# Mutations in a minibinder against a Streptococcus PqqD family protein

The target was a PqqD family protein from Streptococcus, or possibly one domain of it.

Target sequence: MKIKSGYMLNKLGNQFVVVAIGDRSKEFQGMIKLNESASFLWKRLEEEMKQDQLVAALQAEYELSEEVARRDVEAFLAILSQQGILAE

Starting binder sequence: NFLKFSSEAKELIEIFLSPLPDPAKEKFLRIIEEKNFSDEKLIKILKKVEKKLESDEIEPFRIEEIFEQ

This is the structural model for those sequences.
């Protein structure tokens, strides 16, 4: 799974937001606010990743149990899927 | 325009404009002009949204929703 082209991670003050750019911005003029761990996962999903790779990356970065990391990855991916941002 | 806004309001406007591509910036500024907000009201609206964005929630929102808070 991978982020579709036409989205960009930017900052609003000290917060991370995702915006649609180029042709996608014609249909969506808004933002998706991300927390810190979600912004970390976003950056890794700029390349093709499997869910288990995202879980392992999150565990290593934030010293989380597998259960907590998997729950957080699943919640993040569900939001991206609902927004139509994931390729596939 | 924004000529009449205090430096506090202008700073908040710039914070919200900075992440946006040009079409969304234009929409943001158009809403401010069309609604004809006072300086005090615009500051209150943008501070309320900025504070809401400090939560740990992941939340999508459209430009017009900023001004519906």
């Amino acid at each position: 799974m991978k982020i579709k082209s036409g989205y960009m991670l930017n900052k609003l003050g000290n917060q991370f937001v995702v915006v649609a750019i180029g042709d996608r911005s014609k249909e969506f003029q808004g933002m998706i606010k991300l927390n810190e761990s979600a912004s970390f996962l976003w950056k890794r999903l700029e390349e093709e990743m499997k869910q288990d790779q995202l879980v392992a990356a999150l565990q290593a970065e934030y010293e989380l149990s597998e259960e907590v990391a998997r729950r957080d990855v699943e919640a993040f991916l569900a939001i991206l899927s609902q927004q139509g941002i994931l390729a596939e | 325009n924004f000529l009449k806004f205090s430096s506090e309001a202008k700073e908040l406007i710039e914070i919200f404009l900075s992440p946006l591509p040009d079409p969304a910036k234009e929409k943001f500024l158009r809403i401010i002009e069309e609604k004809n907000f006072s300086d005090e009201k615009l500051i209150k609206i943008l501070k309320k949204v900025e504070k809401k964005l400090e939560s740990d929630e992941i939340e999508p929102f459209r430009i017009e929703e900023i001004f519906e808070q």

All structures and mutation effects described here were computed, and none was measured by experiment.

## Round 1: P19Q, E57F, P60Q, R62V

The binder's loop residue Pro19 lay against target Asn10, Lys11, Leu12 and Val17, with a backbone hydrogen bond to Asn10. Pro60, in the binder's strand, rested on target Gln83, while binder Glu57 and Arg62 made only glancing contact.

The variant was predicted to bind the target far worse than the starting design and was dropped. It could not be placed reliably on the target. Proline restricts the backbone, so its removal may have loosened the loop or the strand.

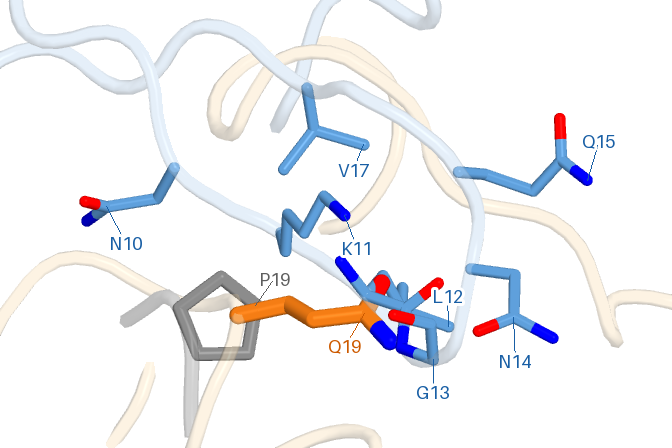
P19Q overlaid on the earlier pose, with the old side chain gray, the new one orange and target residues including Asn10, Leu12 and Val17 blue. Throughout, dashed lines are the polar contacts of just the one model drawn; a bond that most other predictions lack is treated as absent in the text.

## Round 2: P23I, E59D, R62K, I66Y

In the binder's strand, Glu59 paired backbone to backbone with target Lys33. Binder Pro23 grazed target Ser25 and Gln29, Arg62 skimmed target Phe28 to Gly30, and Ile66 brushed target Met31.

In the model, this variant looked like a much worse binder than the start and was discarded. No dependable pose emerged. Aspartate favors strands less than glutamate does, which may have weakened the pairing.

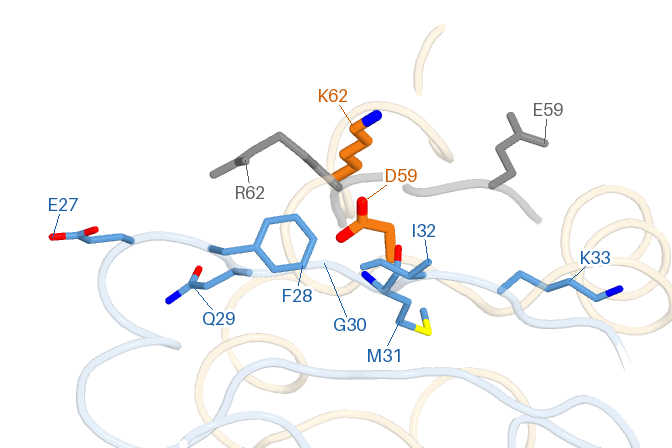
E59D and R62K overlaid on the earlier pose, beside target Glu27 to Lys33.

## Round 3: I58D, E59W, F61Y, R62F

Binder Ile58, just before the strand, nestled against target Asn35, Ala38 and Ile79. Binder Glu59 and Phe61 paired with the backbone of target Lys33 and Met31 respectively, and Phe61 also leaned on Met31. Binder Arg62 was peripheral.

With these mutations, the binder was expected to bind much less readily, and the start was retained. The binding geometry was uncertain, but placing a charged aspartate against a largely nonpolar patch was one plausible cost.

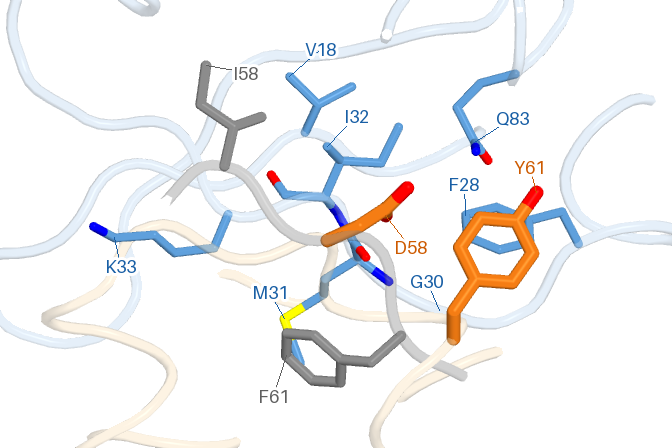
I58D and F61Y overlaid on the earlier pose, with target Met31, Ile32 and Lys33.

## Round 4: I15Q, L53A, R62I, I63V

Ile15 and Leu53, in the binder's first and third helices, both touched target Leu12, and Leu53 also met target Lys33. Next to the lightly engaged Arg62, binder Ile63 lay on target Gln29 and Gly30 and bonded to the Gln29 backbone.

Predicted binding was greatly diminished, and the mutant was set aside. Its position on the target remained unresolved. The shorter side chains at binder positions 53 and 63 may have given up useful nonpolar contact.

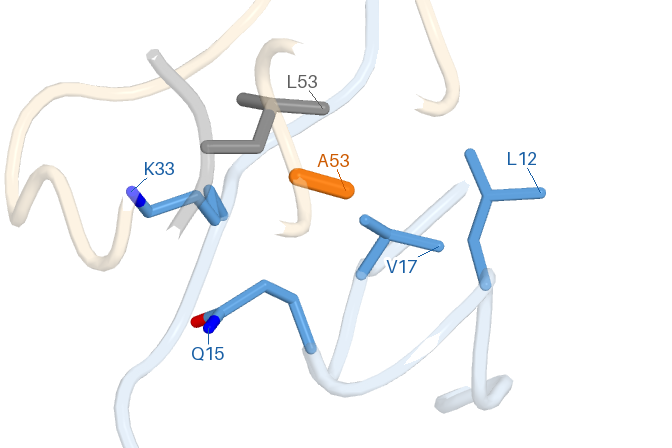
L53A with target Leu12, Gln15, Val17 and Lys33.

## Round 5: F16Y, P19K, P23E, L53G

Binder Phe16, Pro19 and Leu53 converged on target Leu12, while Pro23, in the binder's second helix, sat at the edge of the interface.

This variant was computed to bind far worse than the start and was not kept. No reliable complex was obtained. Glycine removes the side chain and tends to destabilize helices, so L53G, together with the loss of Pro19, could have dismantled the cluster around target Leu12.

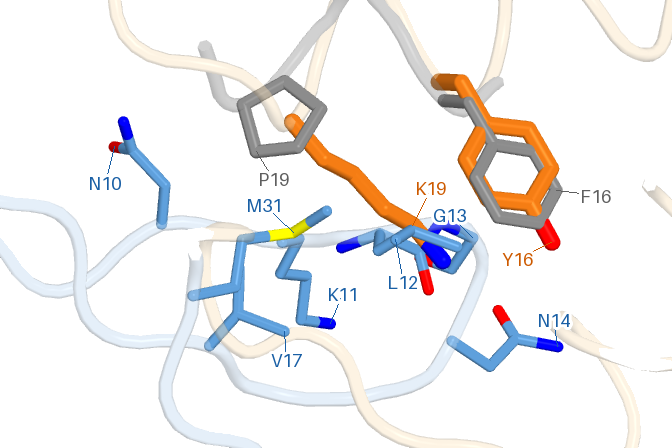
P19K and F16Y overlaid on the earlier pose, near target Asn10, Leu12 and Val17.

## Round 6: I15Q, D56L, E57D, R62Q

Binder Ile15 touched target Leu12, and the loop residue Asp56 made a backbone hydrogen bond to target Asn35. Binder Glu57 only brushed target Lys33, as Arg62 did target Phe28 to Gly30.

The modelled variant looked neither better nor worse than the start, which remained the best design so far. Binder Gln15 kept only faint contact, while Leu56 and Asp57 made backbone hydrogen bonds to target Lys33 and Asn35 respectively. Binder Ile58 traded target Asn35 for Phe76, and Ser55 and Ile63 lost their backbone bonds to the target. Gains and losses apparently balanced.

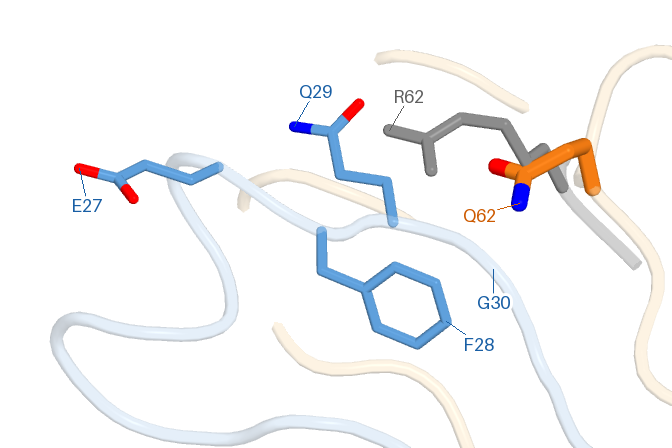
R62Q beside target Glu27, Phe28, Gln29 and Gly30.

## Round 7: P19Y, L20M, K27P, E59D

Binder Pro19 lay against target Asn10 to Leu12, Leu20 against target Met31, and Lys27 against target Gln29. Binder Glu59 paired with target Lys33.

The binder was now predicted to engage the target far less readily, and the mutations were dropped. There was no trustworthy pose to interpret. A proline at position 27 could have disrupted the binder's second helix, although losing Pro19 or shortening Glu59 may also have mattered.

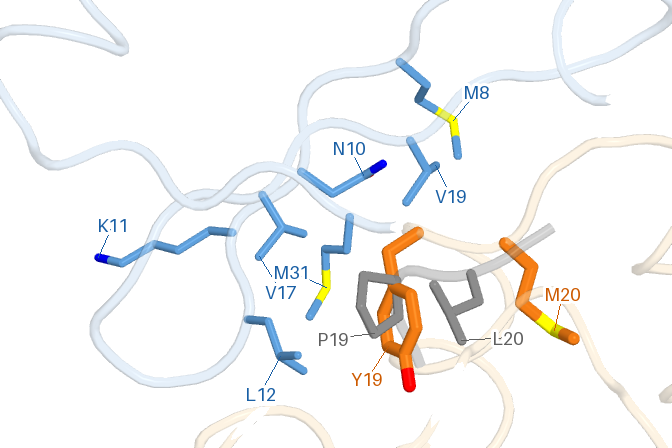
P19Y and L20M with target Asn10, Leu12, Val19 and Met31.

## Round 8: K27N, P60Q, F61Y, I63L

Binder Lys27 and Ile63 both contacted target Gln29. In the binder's strand, Pro60 met target Gln83 and Phe61 met target Met31.

Computed binding fell sharply in this mutant, so the start stayed in place. The model did not settle on a binding mode. Changes clustered in and beside the strand may have disturbed its alignment with the target's backbone.

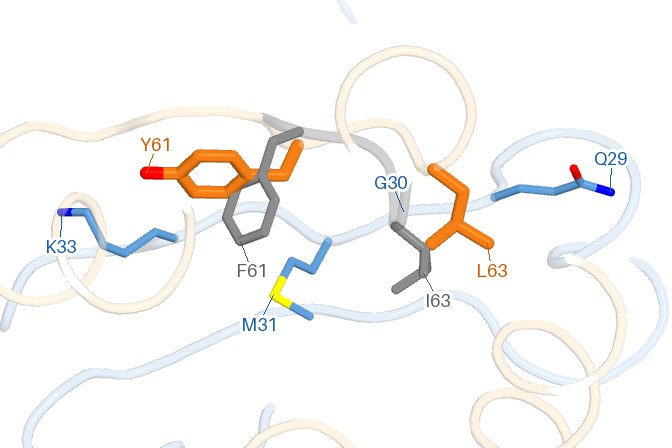
F61Y and I63L with target Gln29, Gly30, Met31 and Lys33.

## Round 9: P19F, L53W, E54K, F61L

Binder Pro19 and Leu53 shared target Leu12, Glu54 just reached target Gln15, and Phe61 lay along target Met31.

The variant was predicted to bind far worse than the start and was rejected. Binder Phe19 touched target Leu12 and Met31 but lacked the hydrogen bond to Asn10. Binder Trp53 spread over target Gln15, Val17, Met31 and Lys33, and Leu61 kept the strand pairing. Despite gains elsewhere, binder Ile15 and Phe16 came away from target Leu12, suggesting that the larger rings had crowded that cluster apart.

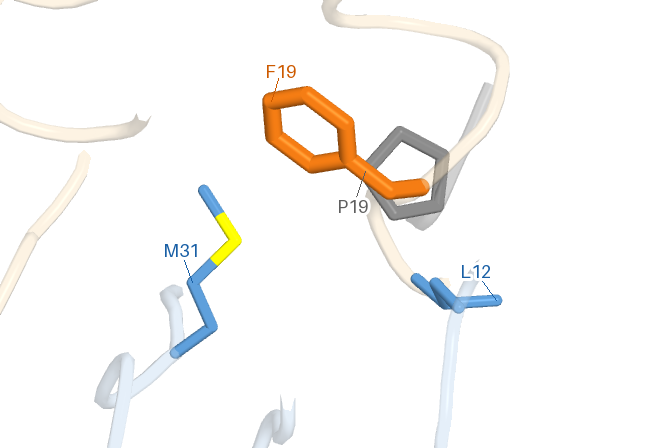
P19F with target Leu12 and Met31, with the old binder overlaid on the new pose.

## Round 10: A24L, D56R, E57K, I58K

Binder Ala24 grazed target Gln29. In the binder's loop before the strand, Asp56 bonded to target Asn35, Glu57 skimmed target Lys33, and Ile58 reached target Asn35, Ala38 and Ile79.

By prediction, this looked like a much poorer binder than the start, and it went no further. Its placement was unreliable. The newly positive loop may have been repelled by target Lys33, besides losing the nonpolar contact of binder Ile58.

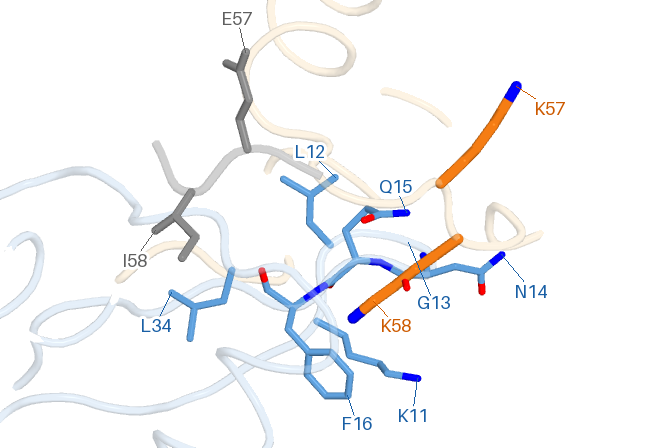
I58K and E57K overlaid on the earlier pose, with target Lys11 to Phe16 and Leu34.

## Round 11: F16D, D56Q, I58R, E59L

Binder Phe16 rested on target Leu12, and Ile58 on the patch around target Ile79. Binder Asp56 and Glu59 made backbone hydrogen bonds to target Asn35 and Lys33 respectively.

Carrying these mutations, the binder was expected to bind far less readily and was abandoned. No clear arrangement was found. Charged residues at positions 16 and 58 probably suited the target's nonpolar surfaces poorly, since burying a charge means stripping away its water.

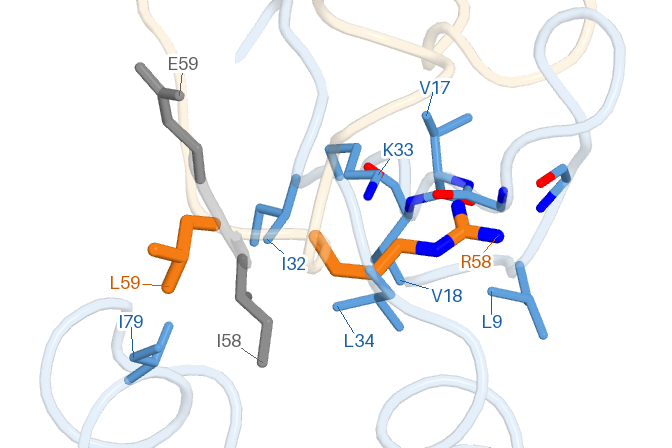
I58R and E59L overlaid on the earlier pose, with target Ile32, Lys33, Leu34 and Ile79.

## Round 12: L20F, A24N, L53M, E59I

The binder's loop residue Leu20 touched target Met31, and Ala24 scarcely reached target Gln29. Binder Leu53 lay against target Leu12 and Lys33, and Glu59 paired with the Lys33 backbone.

Predicted binding was enhanced, and this mutant became the best design so far. Binder Phe20 covered target Val19, Gly30 and Met31, while Met53 kept the leucine's contacts and added target Gln15 and Met31. Binder Ile59 preserved the pairing, and Asn24 made only light contact. Elsewhere, binder Lys27 and Glu57 gained hydrogen bonds to target Gln29 and Lys33 respectively, Ile58 shifted from target Asn35 to Phe76, and binder Pro19 and Pro21 lost some contact.

A broad ring and a flexible methionine plausibly enclosed target Met31 more fully, and isoleucine favors strands. The separate contributions were not isolated.

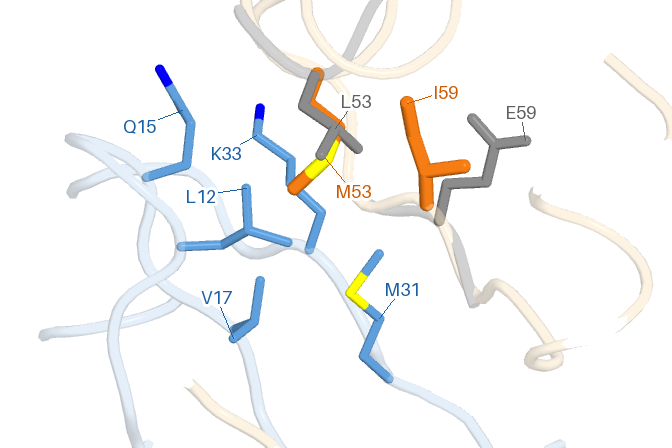
L53M and E59I with target Leu12, Gln15, Val17, Met31 and Lys33.

## Round 13: F16M, F20P, N24S, R62Y

In the round 12 design, binder Phe16 touched target Leu12, and Phe20 covered target Val19, Gly30 and Met31. Binder Asn24 and Arg62 sat loosely near target Phe28 to Gly30.

The variant was modelled to bind far worse than that design and was dropped. It yielded no credible pose. Proline could hardly have covered the same surface as the Phe20 ring, and it may also have distorted the loop.

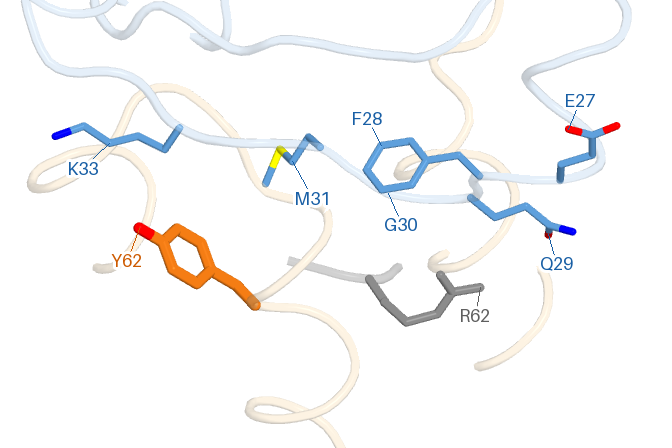
R62Y overlaid on the earlier pose, beside target Glu27 to Met31 and Lys33.

## Round 14: K27S, S55N, I58Q, P60M

Binder Lys27 hydrogen-bonded to target Gln29, and Ser55 made a backbone bond to target Lys33. Binder Ile58 sat against target Ala38, Phe76 and Ile79, while Pro60 made only slight contact.

In the prediction, this looked like a much weaker binder than the round 12 design, which was retained. Its contacts could not be assigned reliably. Glutamine at position 58, though uncharged, may have been too polar for that patch.

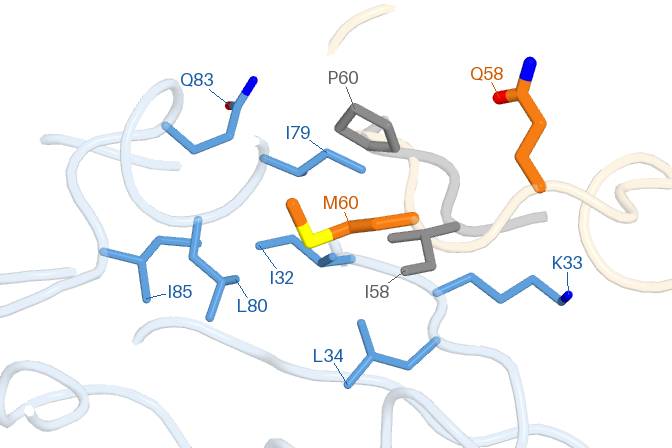
I58Q and P60M with target Ile32, Leu34, Ile79 and Gln83.

## Round 15: I15L, K27Y, E57D, F61M

Binder Ile15 touched target Leu12, Lys27 leaned on and bonded to target Gln29, and Glu57 made a backbone bond to target Lys33. Binder Phe61 both paired with and rested on target Met31.

The binder was now predicted to bind more readily, and it replaced the round 12 design as the best so far. Binder Leu15, Asp57 and Met61 kept their predecessors' contacts, while Tyr27 lay against target Gln29 without the hydrogen bond. Binder Asn24 gained a hydrogen bond to the backbone of target Ser25, and Ile59 settled against target Lys33. The fit may have become snugger, but the contacts did not single out a responsible mutation.

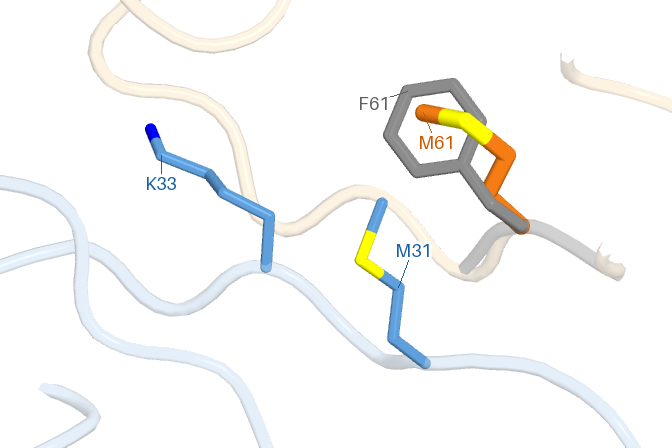
F61M with target Met31 and Lys33.

## Round 16: P21R, M53Q, I58W, E64P

Binder Met53 contacted target Leu12, Gln15, Met31 and Lys33, and Ile58 contacted target Ala38, Phe76 and Ile79. Pro21 and Glu64, in a loop and the fourth helix of the binder, were marginal to the interface.

Computed binding was greatly diminished relative to the round 15 design, and the mutant was discarded. Its pose was uncertain. Tryptophan may have been too bulky at position 58, glutamine too polar at 53, or proline disruptive to the helix.

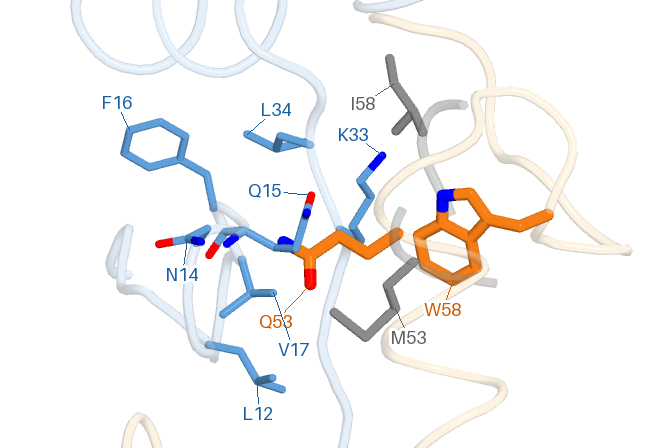
I58W and M53Q overlaid on the earlier pose, with target Leu12, Gln15, Lys33 and Leu34.

## The design with I15L, L20F, A24N, K27Y, L53M, E57D, E59I and F61M

The best design overall combined the mutations of rounds 12 and 15. It was predicted to bind far better than the start, and its interface was modelled with confidence.

Final binder sequence: NFLKFSSEAKELIELFLSPFPDPNKEYFLRIIEEKNFSDEKLIKILKKVEKKMESDDIIPMRIEEIFEQ

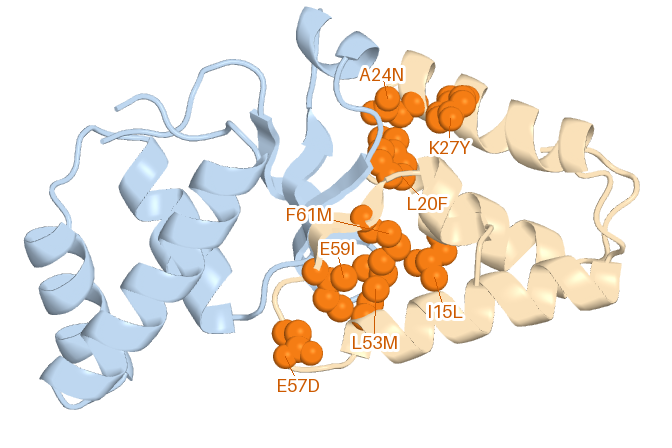
The final complex, with the target pale blue, the binder pale orange and the side chains that differ from the start as orange spheres.

## What the predictions favored

The predictions favored a binder that paired its backbone with target Lys33, Met31 and Gln29, through binder positions 59, 61 and 63. Nonpolar isoleucine, methionine and isoleucine served there, and the preceding loop added backbone hydrogen bonds to target Lys33 and Asn35.

Around this pairing, they favored nonpolar side chains of fitting size. Target Leu12 was enclosed by an aliphatic residue at binder position 15, Phe16, Pro19 and a flexible Met53. An aromatic ring at binder position 20 covered target Val19, Gly30 and Met31, and a medium-sized, branched Ile58 met target Ala38, Phe76 and Ile79. At the more polar edge, binder Asn24 hydrogen-bonded to target Ser25 and Gln29, with binder Tyr27 resting on the latter.

Every variant that replaced binder Phe16, Pro19, Ile58, Pro60 or Ile63 was predicted to bind far worse. So were those with a tiny, polar or very bulky residue at position 53, or a new proline at 20, 27 or 64. The predictions favored avoiding these changes, although mutations always came in groups and none was shown to be harmful alone.